# Mutating a minibinder against a DUF4375 domain-containing protein

The target is a DUF4375 domain-containing protein.

Target sequence: MTADIHQGGCQQHSDAPPESLALLIWRWYGEEQYRRLILLGELGPALQFLARDAEWQEANIGCCADCNLWSDHLQYLHAFVHGFPPRLLPRAHAHLQALLAACEALSHEAYVDLEGNNFDHPQWAPLRTAAQEALALLGWQEFEAHMPALVEDCQTALEKWRS

Starting binder sequence: RKREVIKRAYKVLPARSFEKVFFTILETKDEEKGEELLKKLDKILDENDPDDPELEKKIMEAVDEFLAEN

Modelled complex:
């Protein structure tokens, strides 16, 4: 009826696809892009860290911000922005790209001062706003509860490729 | 099994319905109950023409019944 070509779940609808995380997740799952889905499972929590207030960030960074911010969070934002085509989720991708650039522009004083971590530095307020907007553009709240099961399934699939 | 049923459901369901089926399958921790769901969905898919307008309804009723038992 609506199917024009049978190519095993081919996705020929490139008519400016809706900005939908669900469609991206399914496309990657069907294409067996399990590492990409695992990265998505890390991106969401990274954005959530950036979206929280200074007290929470201090309590959850673990150690010093200049040691942990990138290794625990920002590397996944960087990997997403640089590793994926912009036309996938074009509005969210552009926003994430701008957020990454702002993160890269943080001054040393935004990370640490003489007393320790400095999440109260003024540069953090616009980052928190941008991270909140990115989560909203992705619709992350709808998928947050589902992602652990998806990531576990993808990790299991990768291990079976090795057997 | 899981992956095959997911692929078959993808081909016949609209995106919103597929999303529900997809995550229900992935989030079912009890292997026996998960296998029962997968077999029921396979049977529905086997017994109905992919173009049957009632196919989506049958699939979603099975998933909704499974979820209600949780």
């Amino acid at each position: 009826m609506t199917a024009d070509i049978h190519q095993g779940g081919c996705q020929q609808h490139s008519d400016a696809p809706p900005e939908s995380l669900a469609l991206l997740i399914w496309r990657w799952y069907g294409e067996e892009q399990y590492r990409r889905l695992i990265l998505l499972g890390e991106l969401g929590p990274a954005l959530q860290f950036l979206a929280r207030d200074a007290e929470w960030q201090e309590a959850n960074i673990g150690c010093c911000a200049d040691c942990n911010l990138w290794s625990d969070h920002l590397q996944y934002l960087h990997a997403f922005v640089h590793g994926f085509p912009p036309r996938l989720l074009p509005r969210a991708h552009a926003h994430l790209q701008a957020l990454l650039a702002a993160c890269e522009a943080l001054s040393h004083e935004a990370y640490v001062d003489l007393e320790g971590n400095n999440f109260d530095h003024p540069q953090w307020a616009p980052l928190r706003t941008a991270a909140q907007e990115a989560l909203a553009l992705l619709g992350w709240q709808e998928f947050e509860a589902h992602m652990p099961a998806l990531v576990e399934d993808c990790q299991t699939a990768l291990e079976k490729w090795r057997s | 099994r899981k992956r095959e049923v997911i692929k078959r459901a993808y081909k016949v369901l609209p995106a919103r319905s597929f999303e529900k089926v997809f995550f229900t399958i992935l989030e079912t921790k009890d292997e026996e109950k998960g296998e029962e769901l997968l077999k029921k969905l396979d049977k529905i898919l086997d017994e109905n023409d992919p173009d049957d307008p009632e196919l989506e309804k049958k699939i979603m009723e099975a998933v909704d019944e499974f979820l209600a038992e949780n």

All structures and binding outcomes here are computer predictions of the interface, not measurements.

## Design 1: F22N and E27I

Both mutations fall in helix 2 of the starting binder, the first parent. There Phe22 rests against the target's Trp26 and Tyr29, while Glu27 lies along the target's His146 and hydrogen-bonds to it.

The design is a far poorer predicted binder and is dropped. It cannot be reliably placed on the target. Losing an aromatic contact and a hydrogen bond together may be responsible, but their shares cannot be separated.

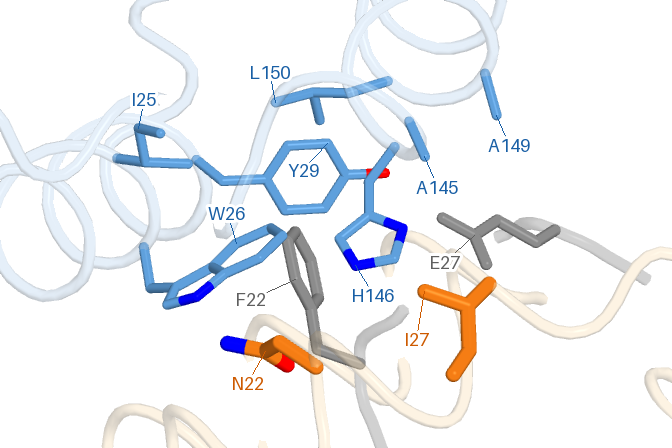
F22N and E27I, with old side chains in gray, new ones in orange, and target residues including Trp26, Tyr29 and His146 in blue. The close-ups each come from a single predicted structure, whose polar contacts are dashed; the discussion ignores those that don't recur across predictions.

## Design 2: F22L and E27A

Leucine now replaces the binder's ring beside target Trp26 and Tyr29, and alanine replaces the glutamate bonded to target His146.

Predicted binding is essentially unchanged, and the parent stays. In a shifted pose, binder Leu22 still meets target Tyr29, while Ala27 has no lasting partner. Binder Arg3 moves its hydrogen bond from target Tyr34 to Tyr29, and the backbone of binder Leu13 bonds to target Trp26. Neither original side chain appears indispensable, perhaps because the new contacts compensate.

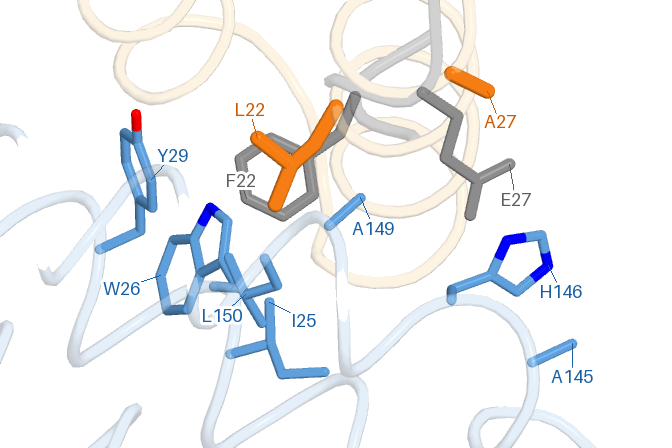
F22L and E27A near target Trp26, Tyr29 and His146.

## Design 3: R3N and K7W

In the binder's helix 1, Arg3 hydrogen-bonds to target Tyr34, and Lys7 only grazes target Trp26 and Glu32.

Replacing them brings a predicted loss, and neither mutation is kept. No dependable structure of the complex emerges. Asparagine may be too short to reach the tyrosine, or the bulky tryptophan may fit badly.

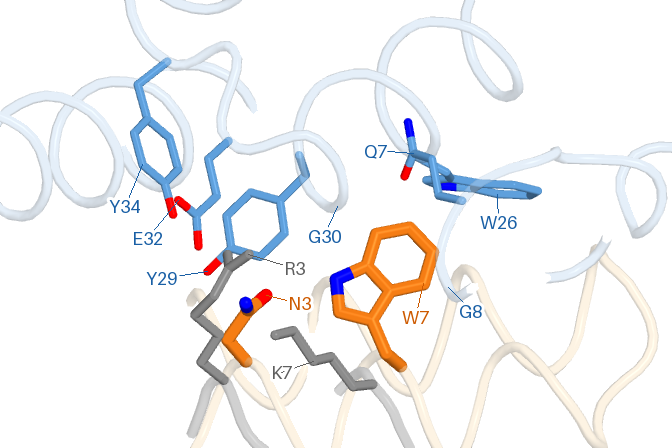
R3N and K7W near target Trp26, Glu32 and Tyr34.

## Design 4: R3K and K11R

These helix 1 mutations both preserve positive charge. Binder Arg3 is the partner of target Tyr34, whereas Lys11 makes no sustained contact.

The pair is predicted to diminish binding and is discarded. The bound arrangement is uncertain, but lysine may be unable to copy the hydrogen-bond geometry of arginine's flat guanidinium group. An effect of K11R cannot be excluded.

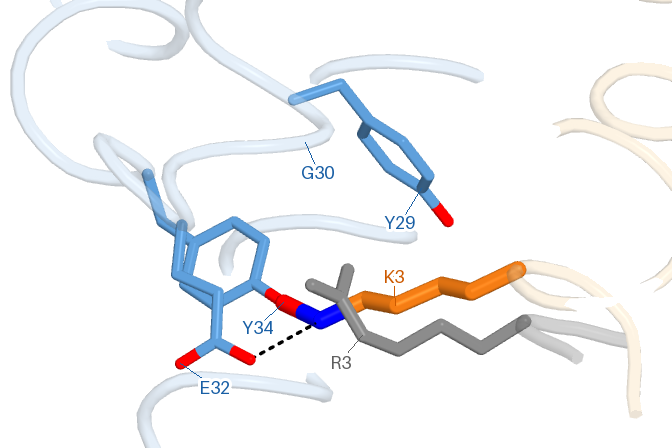
R3K beside target Tyr29, Glu32 and Tyr34.

## Design 5: R3H and E27N

One hydrogen-bonding residue changes in each of the binder's first two helices: Arg3, paired with target Tyr34, and Glu27, paired with target His146.

The result is a poorer predicted binder with no well-defined placement, so the parent stands. Because alanine is tolerated at position 27 in design 2, suspicion falls more on the loss of the long arginine.

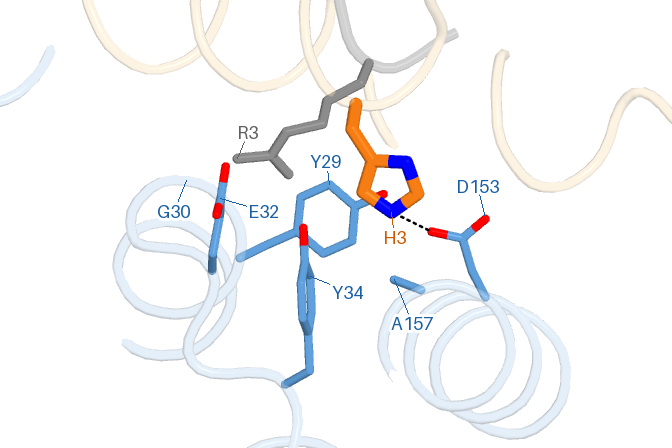
R3H with target Tyr29, Tyr34 and Asp153.

## Design 6: R3G and F22W

Glycine removes the helix 1 side chain that reaches target Tyr34, and tryptophan enlarges the helix 2 ring lying against target Trp26 and Tyr29.

A large predicted loss follows, and both are rejected. Without a trustworthy bound structure, the reasons are conjecture: glycine gives up a hydrogen bond and tends to destabilize helices, while tryptophan may crowd the target's rings.

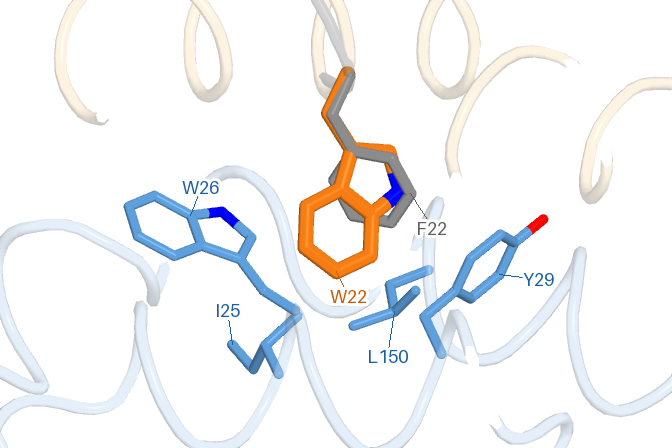
F22W among target Ile25, Trp26, Tyr29 and Leu150.

## Design 7: S17P and E19L

Near the start of the binder's helix 2, Ser17 has no regular partner, and Glu19 sits close to another negative charge, target Glu142.

This design is a far better predicted binder and becomes the parent. Binder Leu19 settles against target Ala22 and Phe143, while Pro17 stays out of the interface. The pose shifts: binder Tyr10 gains a hydrogen bond to the backbone of target Trp26, binder Arg3 trades target Tyr34 for Tyr29, and binder Lys2 gives up its salt bridge to target Asp153.

The likeliest explanation is that a nonpolar contact replaces charge repulsion. Proline, which suits the first turn of a helix, may also contribute.

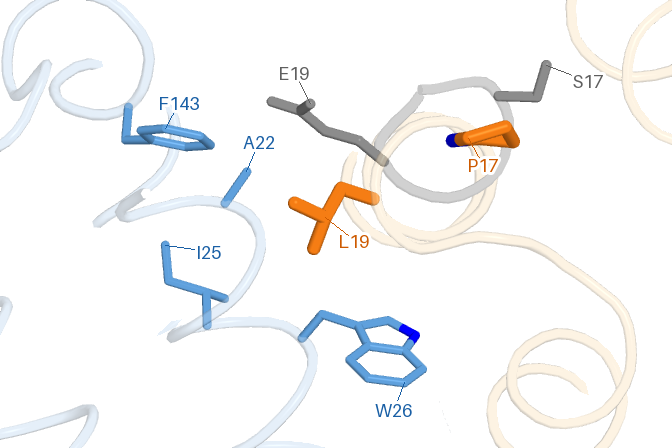
S17P and E19L with target Ala22, Ile25, Trp26 and Phe143.

## Design 8: Y10F and E27I

Tyr10, in the new parent's helix 1, touches target Trp26 and Gly30 and bonds to the tryptophan's backbone. Binder Glu27 still bonds to target His146.

The mutations are predicted to diminish binding sharply and are dropped. Phe10 retains the ring contacts but lacks the hydrogen-bonding hydroxyl, and Ile27 scarcely reaches the histidine. Since design 2 manages without the Glu27 bond, the lost backbone bond is a plausible cause, though isoleucine may carry its own cost.

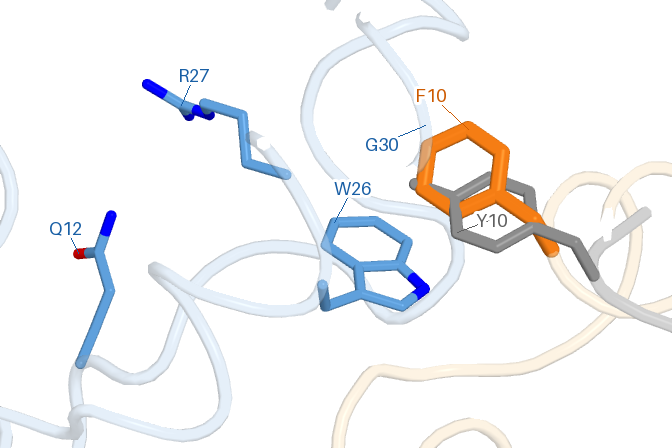
Y10F beside target Trp26, Arg27 and Gly30.

## Design 9: A15T and L19F

Two side chains grow in the binder's helix 2, where Ala15 touches target Trp26 and Leu19 meets target Ala22 and Phe143.

The predicted loss is large, and the parent is retained. Phe19 adds contacts with target Ile25 and Trp26, and Thr15 reaches target Pro17 and the backbone of Asp15. However, the binder moves, and its Arg3 and Tyr10 lose their hydrogen bonds. The extra bulk may push it out of a more favorable seat.

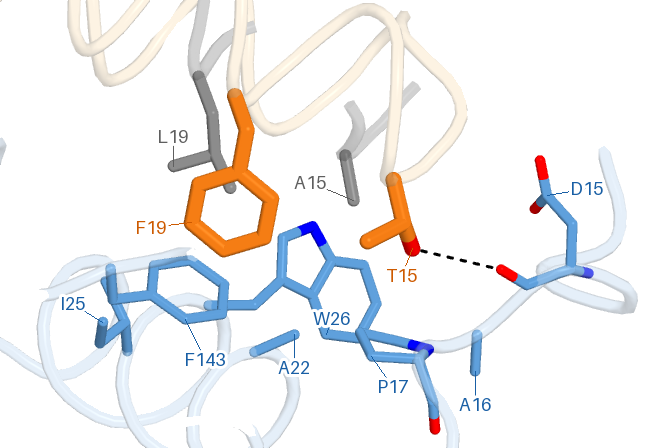
A15T and L19F with target Asp15, Pro17, Ala22, Trp26 and Phe143.

## Design 10: A15I and R16P

At the head of helix 2, binder Ala15 adjoins target Trp26, while Arg16 leans on target Ala22 and forms a salt bridge with Glu142.

The pair makes a much poorer predicted binder and is set aside. The pose changes, with Ile15 against target Leu23 and Pro16 disengaged. The missing salt bridge and the branched side chain at position 15 could each be costly.

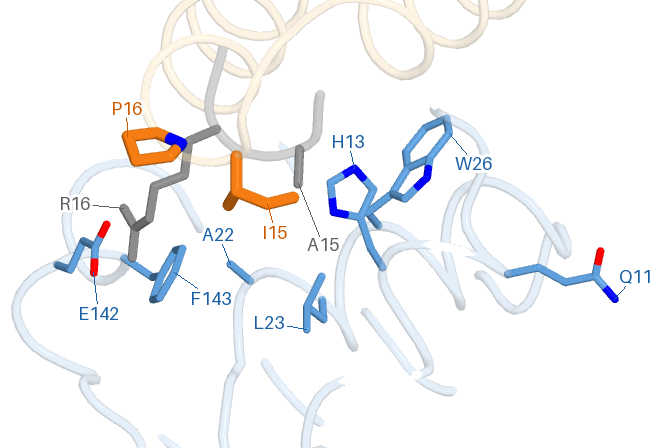
A15I and R16P near target Ala22, Leu23, Trp26 and Glu142.

## Design 11: K11R and A15E

Binder Lys11, in helix 1, has no consistent partner, and Ala15, in helix 2, presents its methyl group to target Trp26.

Binding is predicted to diminish, so neither mutation carries forward. Arg11 remains unengaged, while Glu15 lies against target Leu23 and Trp26. These nonpolar neighbors probably offer a carboxylate little in return for the water it sheds.

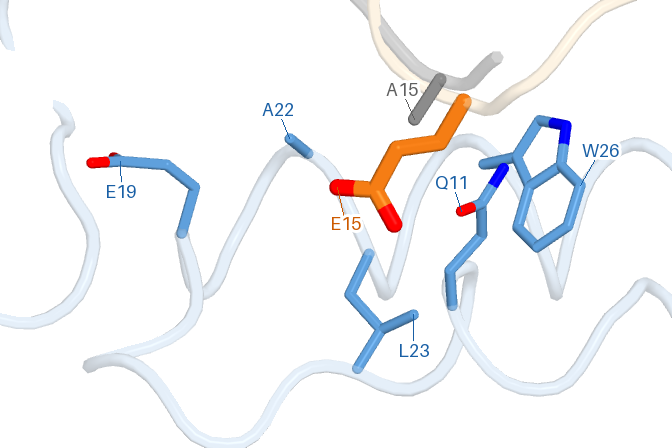
A15E with target Glu19, Ala22, Leu23 and Trp26.

## Design 12: R1D and F23V

Arg1, at the binder's N-terminus, lies outside the interface. Phe23, in helix 2, spans target Phe143 and His146.

A steep predicted loss leaves the parent in place. Asp1 finds no partner, and Val23 keeps only the histidine contact. Binder Tyr10 also loses its bond to the target backbone, despite some new contacts nearby. Valine seems too short to fill the space the ring occupies.

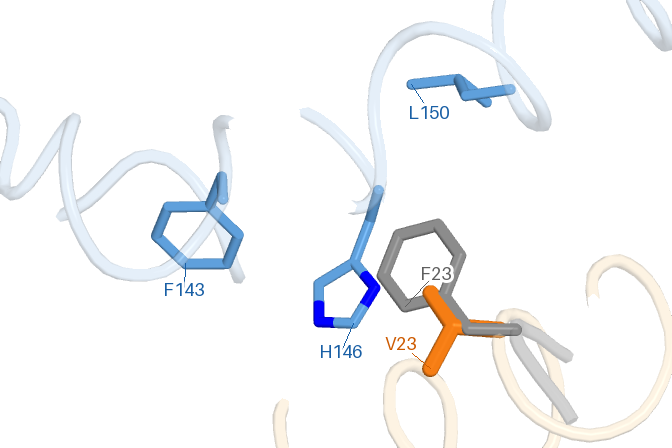
F23V facing target Phe143, His146 and Leu150.

## Design 13: Y10N and P14Y

Binder Tyr10 covers target Trp26 and Gly30 and bonds to the Trp26 backbone. Pro14, in the loop between helices 1 and 2, just brushes that tryptophan.

Together the mutations are predicted to boost binding, and this design becomes the parent. Asn10 preserves the bond to the target backbone, and its own backbone also bonds to Trp26, as does that of binder Leu13. Tyr14 lies against target Leu23 and Trp26, and binder Ala15 reaches target Ala22. The smaller residue at position 10 may let the main chain approach the tryptophan more closely.

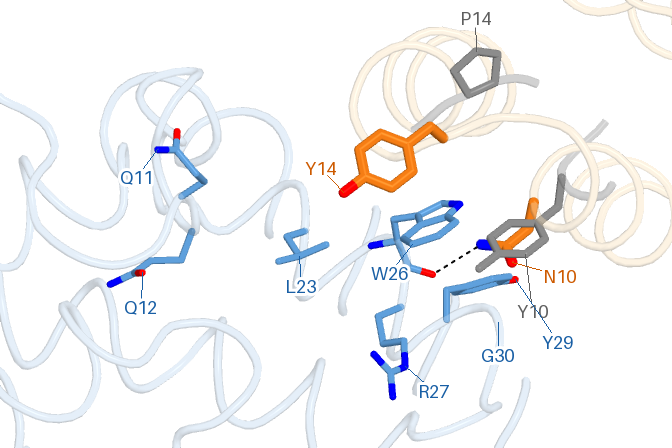
Y10N and P14Y around target Leu23, Trp26 and Gly30.

## Design 14: R3V and K7R

In this parent's helix 1, Arg3 bonds to target Tyr29, pairs with Asp153 and touches Ala157, but lies near the target's positive Lys160. Binder Lys7 forms a salt bridge with target Glu32.

Predicted binding holds level, and the parent is kept. Val3 loses touch with the target, while Arg7 lies along Glu32 and bonds to target Tyr34. Arg3 is thus replaceable here, possibly because Arg7 supplies another anchor and the repulsion disappears.

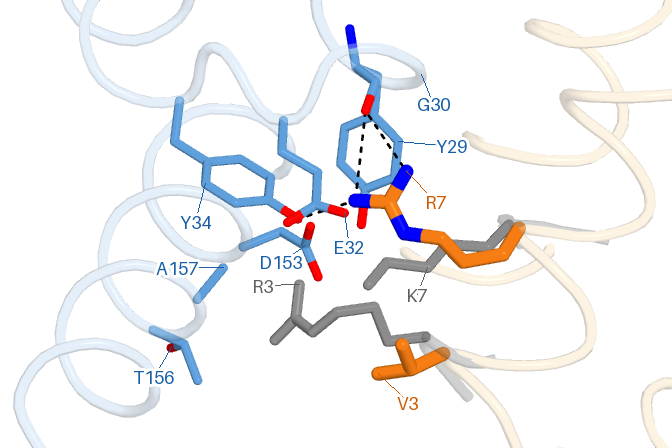
R3V and K7R with target Tyr29, Glu32, Tyr34 and Asp153.

## Design 15: N10K and Y14P

Lysine replaces the helix 1 asparagine bonded to target Trp26, and the loop tyrosine touching target Leu23 and Trp26 reverts to proline.

This poorer predicted binder is not adopted. Lys10 touches target Trp26 and Gly30 without the hydrogen bonds, and Pro14 makes almost no contact. The backbone bond from binder Leu13 also disappears. Disruption of the polar network around the tryptophan is a likely cause.

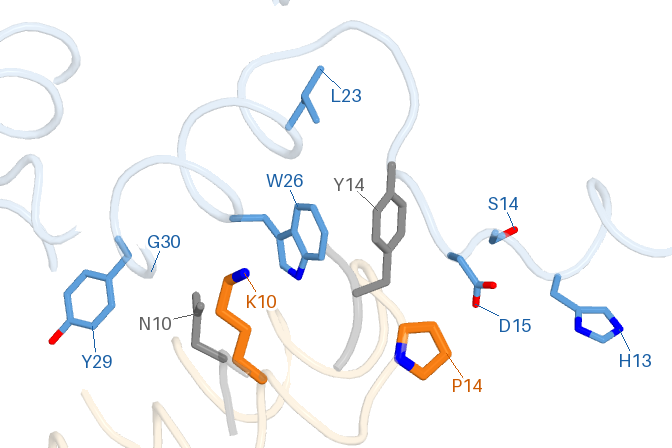
N10K and Y14P near target Asp15, Leu23, Trp26 and Gly30.

## Design 16: R16Y and F18L

In the binder's helix 2, Arg16 engages target Ala22 and Glu142, and Phe18 sits against target Trp26.

The predicted loss is severe, and the parent remains. The complex is too uncertain for new contacts to be read. Removing a salt bridge and an aromatic contact could explain the result, although neither is tested alone.

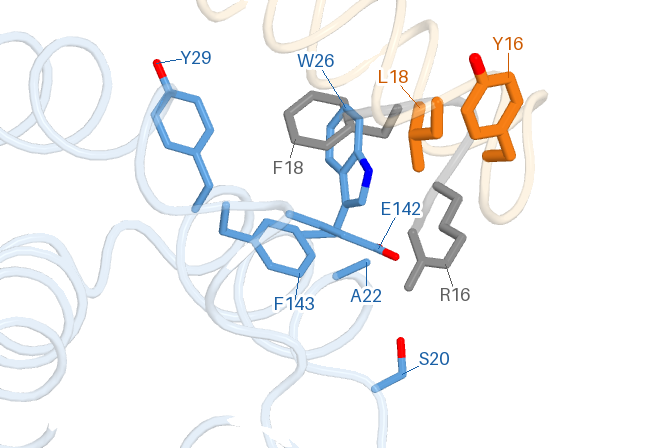
R16Y and F18L with target Ala22, Trp26 and Glu142.

## Design 17: N10L and F18G

Both binder residues face target Trp26: Asn10 hydrogen-bonds to it from helix 1, and Phe18 presses against it from helix 2.

The design is a far poorer predicted binder and goes no further. Leu10 offers the tryptophan only nonpolar contact and Gly18 hardly any, while binder Leu13 and Tyr14 lose their hold on it. The cradle around this target residue appears to come apart, and glycine may also loosen the helix.

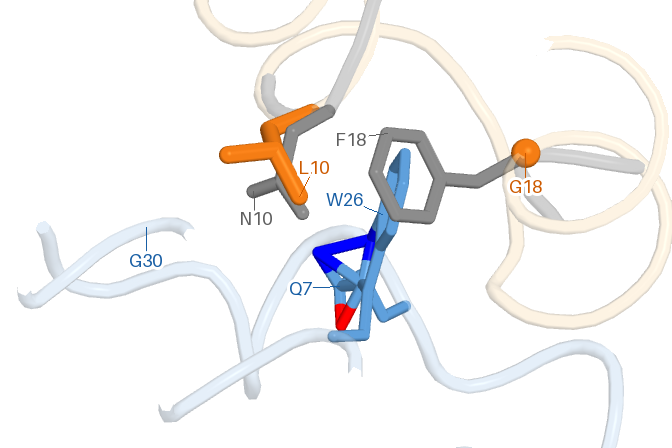
N10L and F18G near target Trp26 and Gly30, with the old binder laid onto the new pose.

## Design 18: Y14P and E27D

The binder's loop residue Tyr14, against target Leu23 and Trp26, returns to proline. In helix 2, Glu27, the partner of target His146, is shortened by one carbon.

There is no appreciable predicted change, and the parent stays. Pro14 only skims the tryptophan, while Asp27 keeps the hydrogen bond to the histidine. Tyr14 therefore looks dispensable, which suggests that position 10 accounts for most of the predicted gain in design 13 and the predicted loss in design 15.

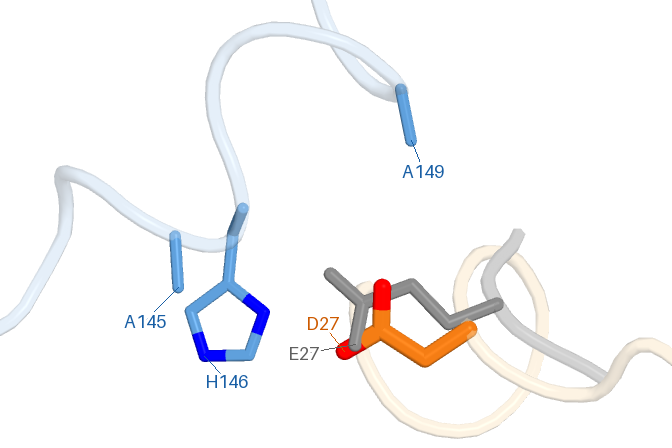
E27D beside target Ala145, His146 and Ala149.

## Design 19: A15M and F22Q

In the binder's helix 2, Ala15 nestles among target Ala22, Leu23 and Trp26, while Phe22 touches target Tyr29 and Leu150.

The design is on a par with its parent in predicted binding and does not replace it. Met15 keeps alanine's neighbors and adds target Glu19, whereas Gln22 makes only glancing contacts. Binder Phe18 and Leu26 now reach target Tyr29 and Leu150 respectively, which may make up for the missing ring.

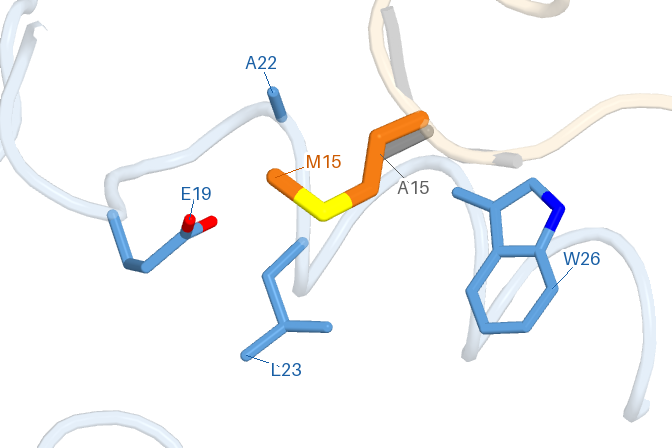
A15M among target Glu19, Ala22, Leu23 and Trp26.

## What the target wants from a binder

The best design overall is design 13, a far better predicted binder than the start, with a confidently modelled interface. It carries Y10N, P14Y, S17P and E19L.

Final sequence: RKREVIKRANKVLYARPFLKVFFTILETKDEEKGEELLKKLDKILDENDPDDPELEKKIMEAVDEFLAEN

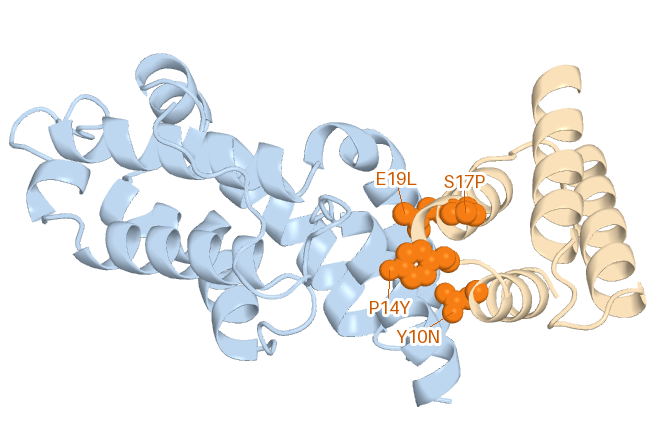
The whole final complex, with the target in pale blue, the binder in pale orange, and side chains that differ from the start as orange spheres.

The predictions favor a binder that surrounds target Trp26 and covers the neighboring nonpolar surface of Ala22, Ile25 and Phe143. Because the mutations come in pairs, preferences at single positions are inferences.

At binder position 10, they favor a side chain that hydrogen-bonds to the backbone of target Trp26, with asparagine apparently ahead of tyrosine. Position 19 suits a medium-sized hydrophobic residue such as leucine. The better predicted binders also keep phenylalanine at positions 18 and 23, against target Trp26 and the Phe143–His146 patch respectively, and Arg16 opposite target Glu142. An arginine at position 3 or 7 that reaches a target tyrosine seems useful. Binder positions 14, 22 and 27 allow more variety, and position 15 accepts alanine or flexible methionine.

The predictions argue against an acidic residue at binder position 15 or 19, a β-branched one at 15, a large ring at 19, smaller side chains at 18 or 23, and any residue at 10 that gives up the hydrogen bond to the target's backbone.